Designing a minibinder against the phosphokinase PhnN

The binder covers a surface of ribose 1,5-bisphosphate phosphokinase PhnN where a hydrophobic strand-and-loop patch lies beside aromatic side chains, with charged helices around the rim. The binder is a helical protein of 82 residues. All structures and outcomes here are computed, and none comes from an experiment.

Target sequence: MRHAIYFAPPSDDRLSQTASRWLGRDAFRDGALAWAESSALDGEQQMTLTAEPRRYGFHGTLKAPFTLAPGRSEAELIAAFDEFAAEIEPFEVPEIALHQIGPFFALVPRAPSAPLQDLAEQAVRRFEPFRAPLSEIDVARRNPETLTQRQRDYLAAWGYPYVFEEFQFHLTLTGPVPDEMRSIMRETLEAAFAPFIGQPLGISTVALFVEPQGGAPFTVHSLLPLGSASTRKIA

Starting binder: MVSNDDIWDLYYRIMFLLFLLKSPNLTEEQRKKIRKEIRKLFSELIEKIRQNDNYHDLFQDIIYMLFKNPLFEELMDVFSDD

Co-folded model of the target and the binder:
Amino acid sequence: MRHAIYFAPPSDDRLSQTASRWLGRDAFRDGALAWAESSALDGEQQMTLTAEPRRYGFHGTLKAPFTLAPGRSEAELIAAFDEFAAEIEPFEVPEIALHQIGPFFALVPRAPSAPLQDLAEQAVRRFEPFRAPLSEIDVARRNPETLTQRQRDYLAAWGYPYVFEEFQFHLTLTGPVPDEMRSIMRETLEAAFAPFIGQPLGISTVALFVEPQGGAPFTVHSLLPLGSASTRKIA
Amino acid sequence: MVSNDDIWDLYYRIMFLLFLLKSPNLTEEQRKKIRKEIRKLFSELIEKIRQNDNYHDLFQDIIYMLFKNPLFEELMDVFSDD
Repeated sequence: MRHAIYFAPPSDDRLSQTASRWLGRDAFRDGALAWAESSALDGEQQMTLTAEPRRYGFHGTLKAPFTLAPGRSEAELIAAFDEFAAEIEPFEVPEIALHQIGPFFALVPRAPSAPLQDLAEQAVRRFEPFRAPLSEIDVARRNPETLTQRQRDYLAAWGYPYVFEEFQFHLTLTGPVPDEMRSIMRETLEAAFAPFIGQPLGISTVALFVEPQGGAPFTVHSLLPLGSASTRKIA
Repeated sequence: MVSNDDIWDLYYRIMFLLFLLKSPNLTEEQRKKIRKEIRKLFSELIEKIRQNDNYHDLFQDIIYMLFKNPLFEELMDVFSDD
């Protein structure tokens, strides 16, 4: 069993619903969804080309998946998550864009966002006491020789190489898209996500995700509004 | 078990070709062929990861490698044009 600290929009948010139908899975309910009806892709193409992000659900990583430290309980983690959410004021990323990242497509901030960087760093630091050390096998799977020295140092200290200066917020929409499919995929995503591309993204919630066992899909355990009680009621 | 070496062998082949793209002595046709080969090898790398239950998490890491690996400006550029 692993937990992760992710950004996800509220389950009733239009972006969450659009992205869940796009991925073909609702991580809030751990249920399959019908594919988008207006997709230029057939159902098999969409299933294949979204397989990797579908396993996680629509999300932005703040703290990568981790196993609970010996002597820590899920109840303690949930309590710490509630405190974490209450301590951070909601904010807005001014603009989200659709980007091709190598063979992948994701929604990314148009420009760096200091509050988003701070949110991710606070998640990494706040939940480090709950993280079990990686096994030697888990470390080897990442092949540390391929990492920079800073990434290796972060892998050793934080269990993940892409934290702090190495963090890059993104909301993955596809697995790898073949060269011949990339133009069609871009057109499909621009149409499906048109209401959100070029628009602000509100960061008003944070989510605790659970992988029940290795290889299982992640599901939303808890979604909490950011901020004080009065601020939380706005989300 | 699928060996860690198969995945990383493909990675190092990709990195070698990215290094070759820095050469001022390549013709435009040679550059185009190298770029196409990098895209092909990257697809094979992803497929090897898909076939190995122990490496599902590397999918998330690959997107970071595209952002954060020292050669990745060149790799991003390889995928930026059709």

The binder's third helix supplies most of the contacts, lying across target I101, F104, Y162 and H170 and forming salt bridges to target arginines. Each round edits the binder and compares it with the baseline, the best design so far.

Round 1 makes F59E+Y64F, likely giving a poorer binder than the baseline. Binder F59 lies against target E52, P53, F104, T172 and G175, whereas glutamate keeps only E52, placing like charges together. Binder F64 retains the tyrosine's packing but loses the hydrogen bond to the backbone of target Q168. Either change could explain the decline.

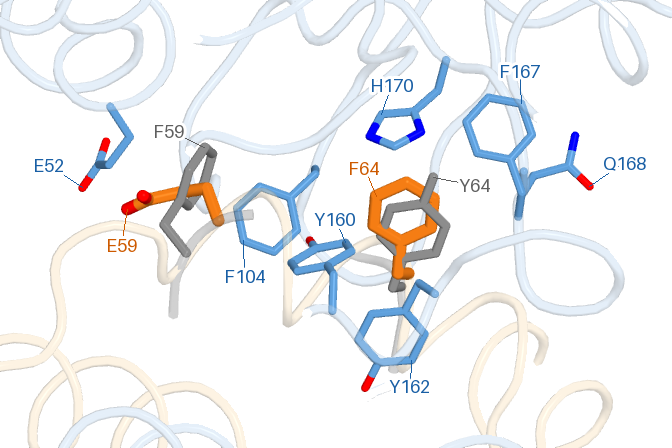
F59E+Y64F near target E52, F104, Y162 and Q168, with old side chains gray, new ones orange and target residues blue. Dashes in these pictures mark polar contacts in a single prediction; the discussion ignores those that don't recur across predictions.

Round 2 makes D61Y, and predicted binding comes out much weaker than for the baseline. Binder D61, on the third helix, forms a salt bridge with target R142 and a hydrogen bond with target Y160. The variant has no reliable pose, but a bulky, neutral ring is presumably a poor substitute for this small anion.

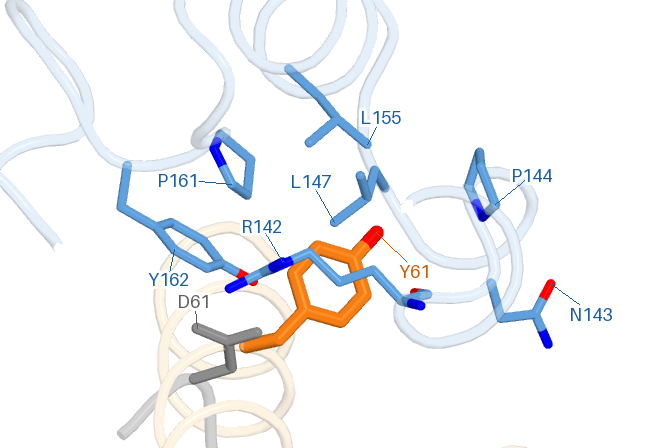
D61Y laid onto the earlier pose, near target R142, N143 and Y162.

Carrying D57Q+Q60L+K68H in round 3, the binder is severely impaired in modelled binding. In the baseline, binder D57 pairs with target R2 and R55, binder Q60 rests on target Y56, and binder K68 lies along target Y162 and E166. No dependable complex emerges, so the loss cannot be traced to one edit.

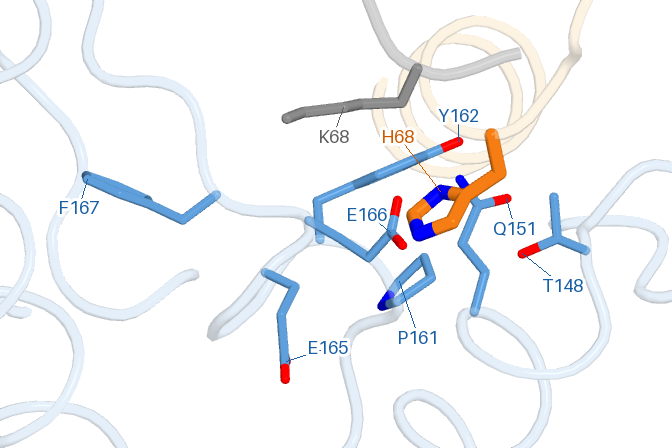
K68H laid onto the earlier pose, near target Y162, E165 and E166.

In round 4, Y11I+F42N+M76L is neither a gain nor a loss in predicted binding. Binder positions 11 and 42, on the first and second helices, give up their contacts with target T146 and P103, while position 76, on the fourth, shifts from target I101 to Q100. The lost contacts may be dispensable, or offset by new ones to target P176. The starting design remains the baseline.

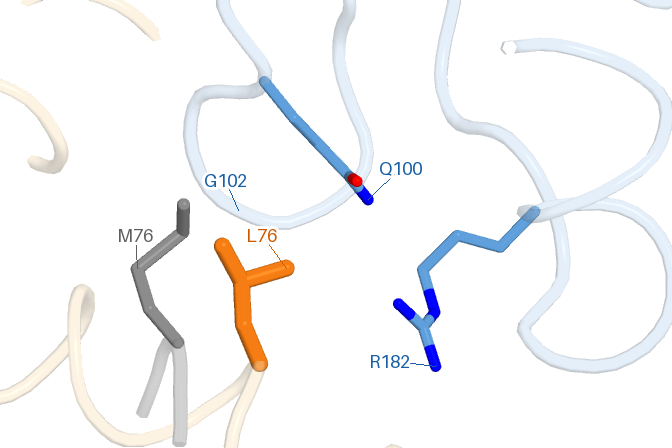
M76L near target Q100, G102 and R182, with the old binder laid onto the new pose.

Round 5 makes F59M, likely giving a better binder than the baseline. Methionine keeps target E52 and F104 but drops the ring's other contacts, so the gain does not come from broader packing here. A flexible, uncharged chain may let the helix settle more comfortably, without the repulsion that glutamate introduces. F59M enters the baseline.

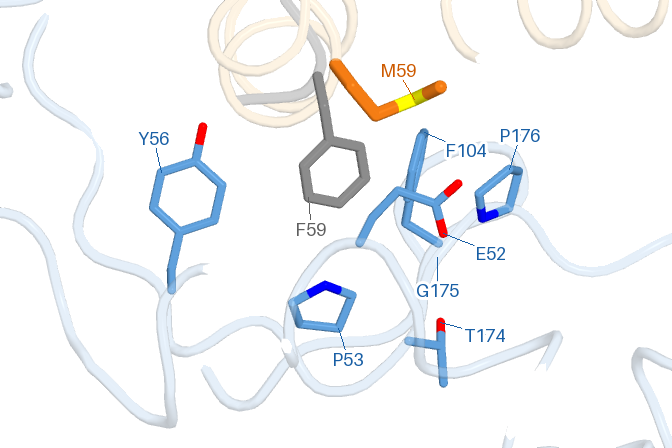
F59M near target E52, P53 and F104.

With H56W+D61V+F67Y in round 6, computed binding comes out far weaker. Binder H56 ordinarily touches target R55, and binder F67 touches target I101 and Q168. The variant cannot be placed with confidence. Removing the D61 salt bridge to target R142 is a plausible cause, given round 2, though the other edits may contribute.

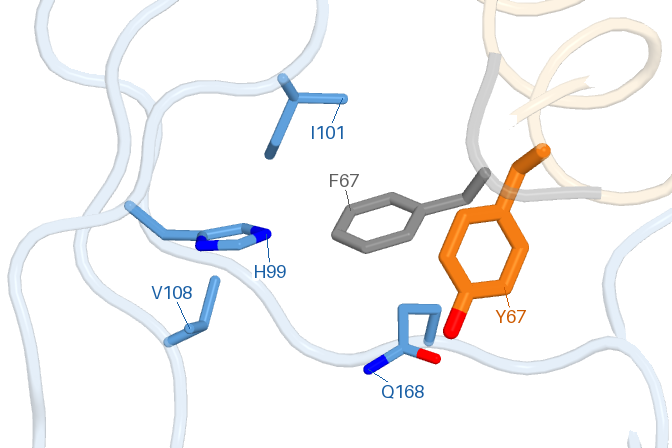
F67Y laid onto the earlier pose, near target H99, I101, V108 and Q168.

Carrying I46M+H56Y+D57N in round 7, the binder is predicted to be greatly impaired. On the second helix, binder M46 adds target F104 to the existing P176 contact, and binder Y56 reaches target T61 and P65. Binder N57, however, loses the salt bridge to target R2 and the hydrogen bond to target Y56, lying against target R142 instead. The new contacts apparently fail to compensate.

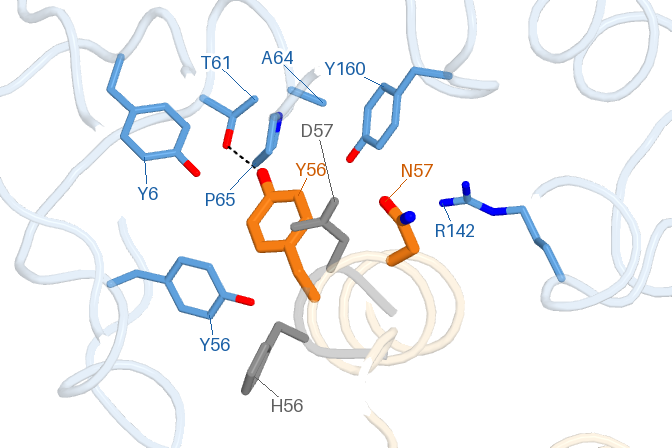
H56Y+D57N near target Y56, T61, P65 and R142, with the old binder laid onto the new pose.

In round 8, R50I+Q60L is a large step backward in predicted binding, and the pose is uncertain. Isoleucine cannot reproduce the salt bridge from binder R50, on the second helix, to target E52. Leucine removes a polar amide beside target Y56. Both edits put hydrocarbon in polar surroundings, which may be the difficulty.

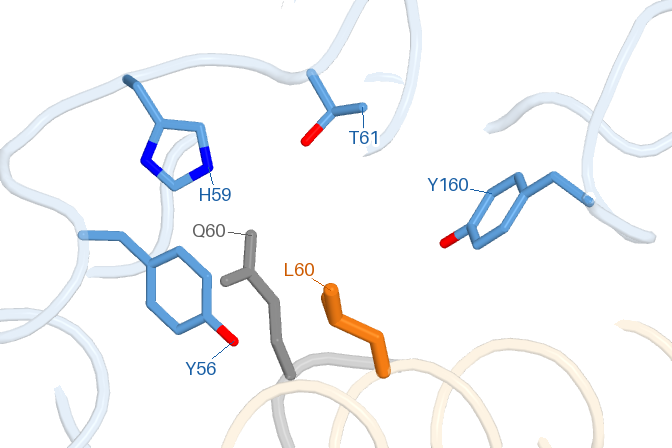
Q60L laid onto the earlier pose, near target Y56, H59, T61 and Y160.

Round 9 makes K68D+D82E, likely giving a much poorer binder. There is no trustworthy pose to inspect. Binder D82, at the chain's end, has no lasting contact in the baseline, so suspicion falls on K68D, which replaces a long cation with a short anion beside target E166.

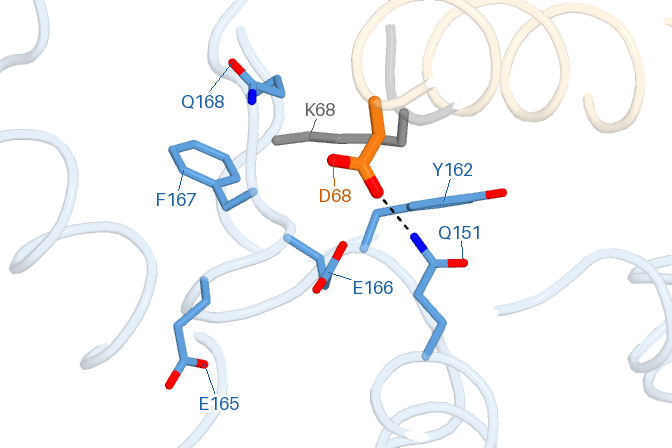
K68D near target Y162, E165 and E166.

With D57E+Q60E in round 10, predicted binding comes out weaker. Binder E57 keeps the salt bridge to target R2 but loses the hydrogen bond to target Y56. Binder E60 also leaves that tyrosine and only grazes target Y160 and H170, while binder D61 loses its hydrogen bond to target Y160. Preserving the charge at position 57 seems insufficient to hold this polar network together.

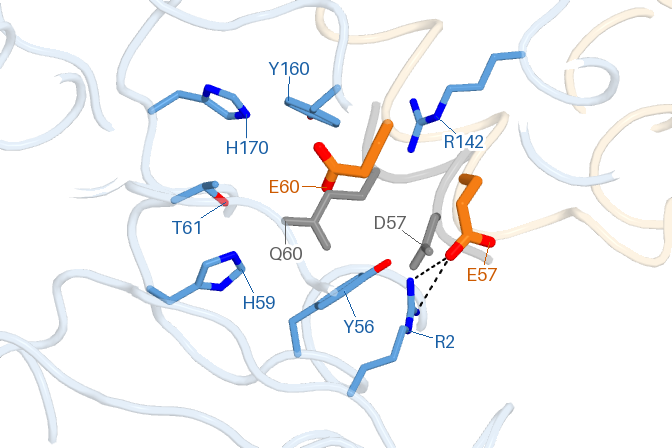
D57E+Q60E near target R2, Y56, Y160 and H170.

Carrying L66A in round 11, the binder is severely impaired in modelled binding. Binder L66 spans target I101 and F104, but alanine reaches only I101. Contacts also shift elsewhere, suggesting that the leucine both covers the hydrophobic patch and helps seat the third helix.

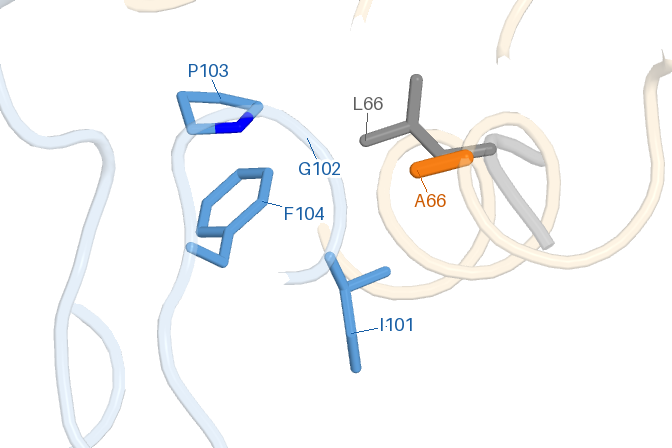
L66A near target I101, G102, P103 and F104.

In round 12, H56D+F67W is a predicted improvement over the baseline. Binder W67 keeps the phenylalanine's contacts with target I101 and Q168 and adds target H99, V108 and H170. Binder D56 gives up the histidine's packing on target R55 and only brushes the surface. Fuller coverage by the indole is an attractive explanation, although an acid near that arginine could also help. Both edits are carried forward.

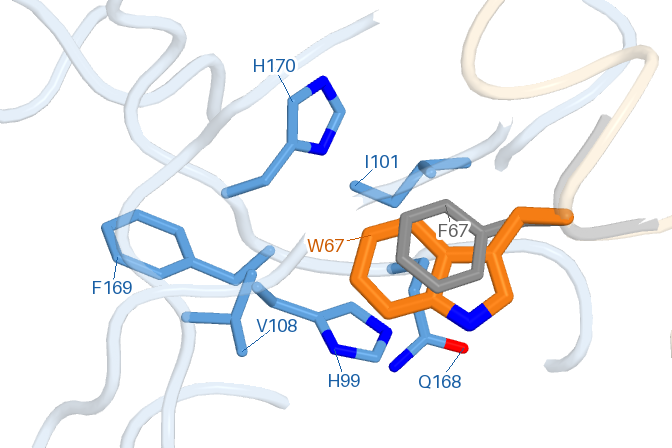
F67W near target H99, I101, V108, Q168 and H170.

Round 13 makes F42M+N54D+M76Q, likely giving a better binder than the baseline. Binder D54, in the loop before the third helix, adds a salt bridge to its contact with target R141. Binder Q76 exchanges packing on target I101 for hydrogen bonds to the backbone of target Q100 and G102, which neither methionine nor leucine can make with its side chain. Binder M42 scarcely reaches target P103. The new polar bonds plausibly account for the gain, and all three edits join the baseline.

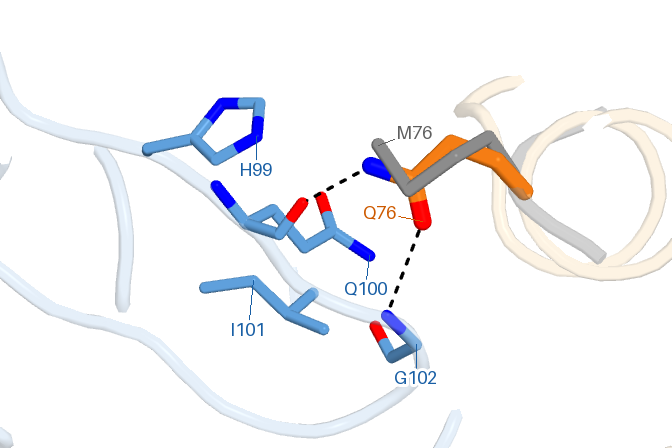
M76Q near target Q100, I101 and G102.

With I46S in round 14, computed binding comes out weaker. Binder I46 now touches both target F104 and P176, while serine keeps only the proline. The small polar side chain probably leaves this edge of the hydrophobic patch poorly covered.

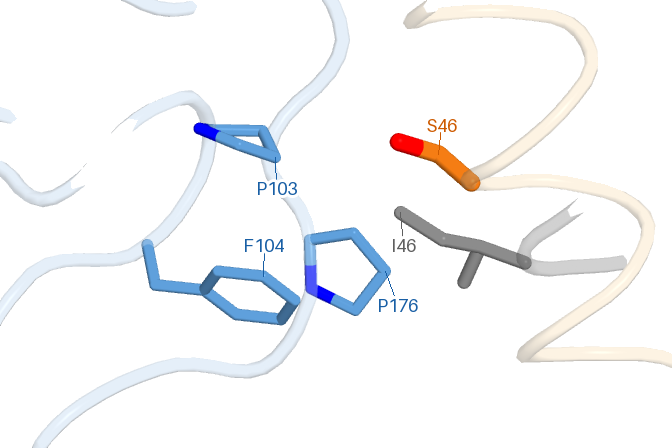
I46S near target P103, F104 and P176.

Carrying S43A+D57E+M65K in round 15, the binder is predicted to be greatly impaired. Binder position 43 has no stable target contact before or after. Binder K65 gains hydrogen bonds to target T146, where methionine only grazed target Y162, but binder E57 abandons its salt bridge to target R2 and lies against R142. That loss echoes round 7, although the edits are not separated.

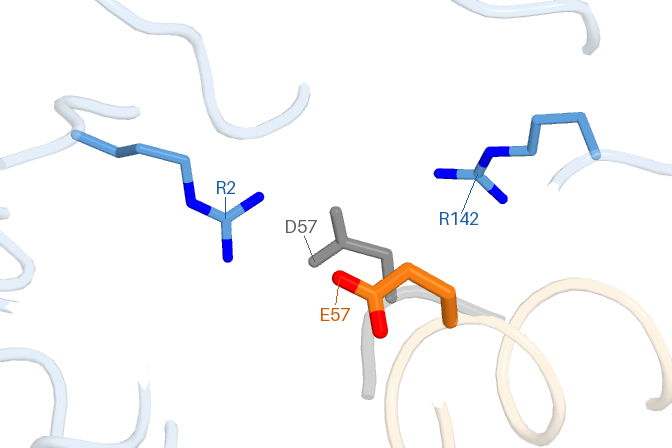
D57E near target R2 and R142.

The best design is the one from round 13, carrying F42M+N54D+H56D+F59M+F67W+M76Q. It is predicted to bind far better than the start, and its interface is modelled with confidence.

Final binder: MVSNDDIWDLYYRIMFLLFLLKSPNLTEEQRKKIRKEIRKLMSELIEKIRQNDDYDDLMQDIIYMLWKNPLFEELQDVFSDD

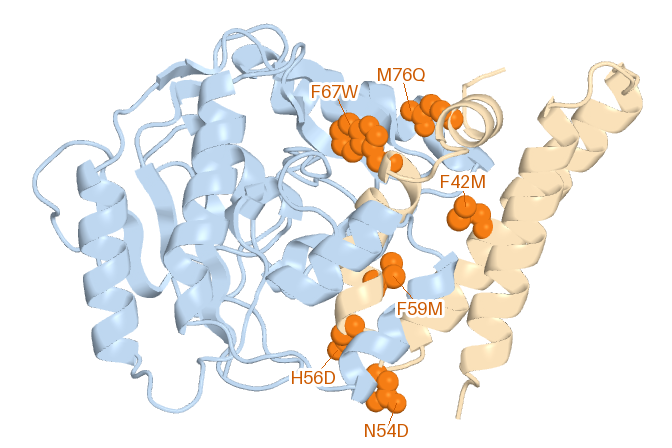
The final complex, with the target pale blue, the binder pale orange and side chains that differ from the start as orange spheres.

For this target, the predictions favor a hydrophobic helix face bordered by well-placed polar groups. Binder I46, I62, I63 and L66 cover the patch around target F104, with Y64 against target Y162 and flexible M59 beside target E52. The evidence from single edits supports methionine at binder position 59, aspartate at 61, and substantial hydrophobic side chains at 46 and 66. Combined edits also favor tryptophan at 67, aspartate at 54 and 56, and glutamine at 76.

Around the rim, the predictions favor keeping binder D57 opposite target R2, D61 opposite target R142 and R50 opposite target E52, along with binder Q60 and K68. They argue against shrinking the side chains beside target F104, replacing the short acids at binder positions 57 and 61, and, more tentatively, placing new acids next to target E52 or E166.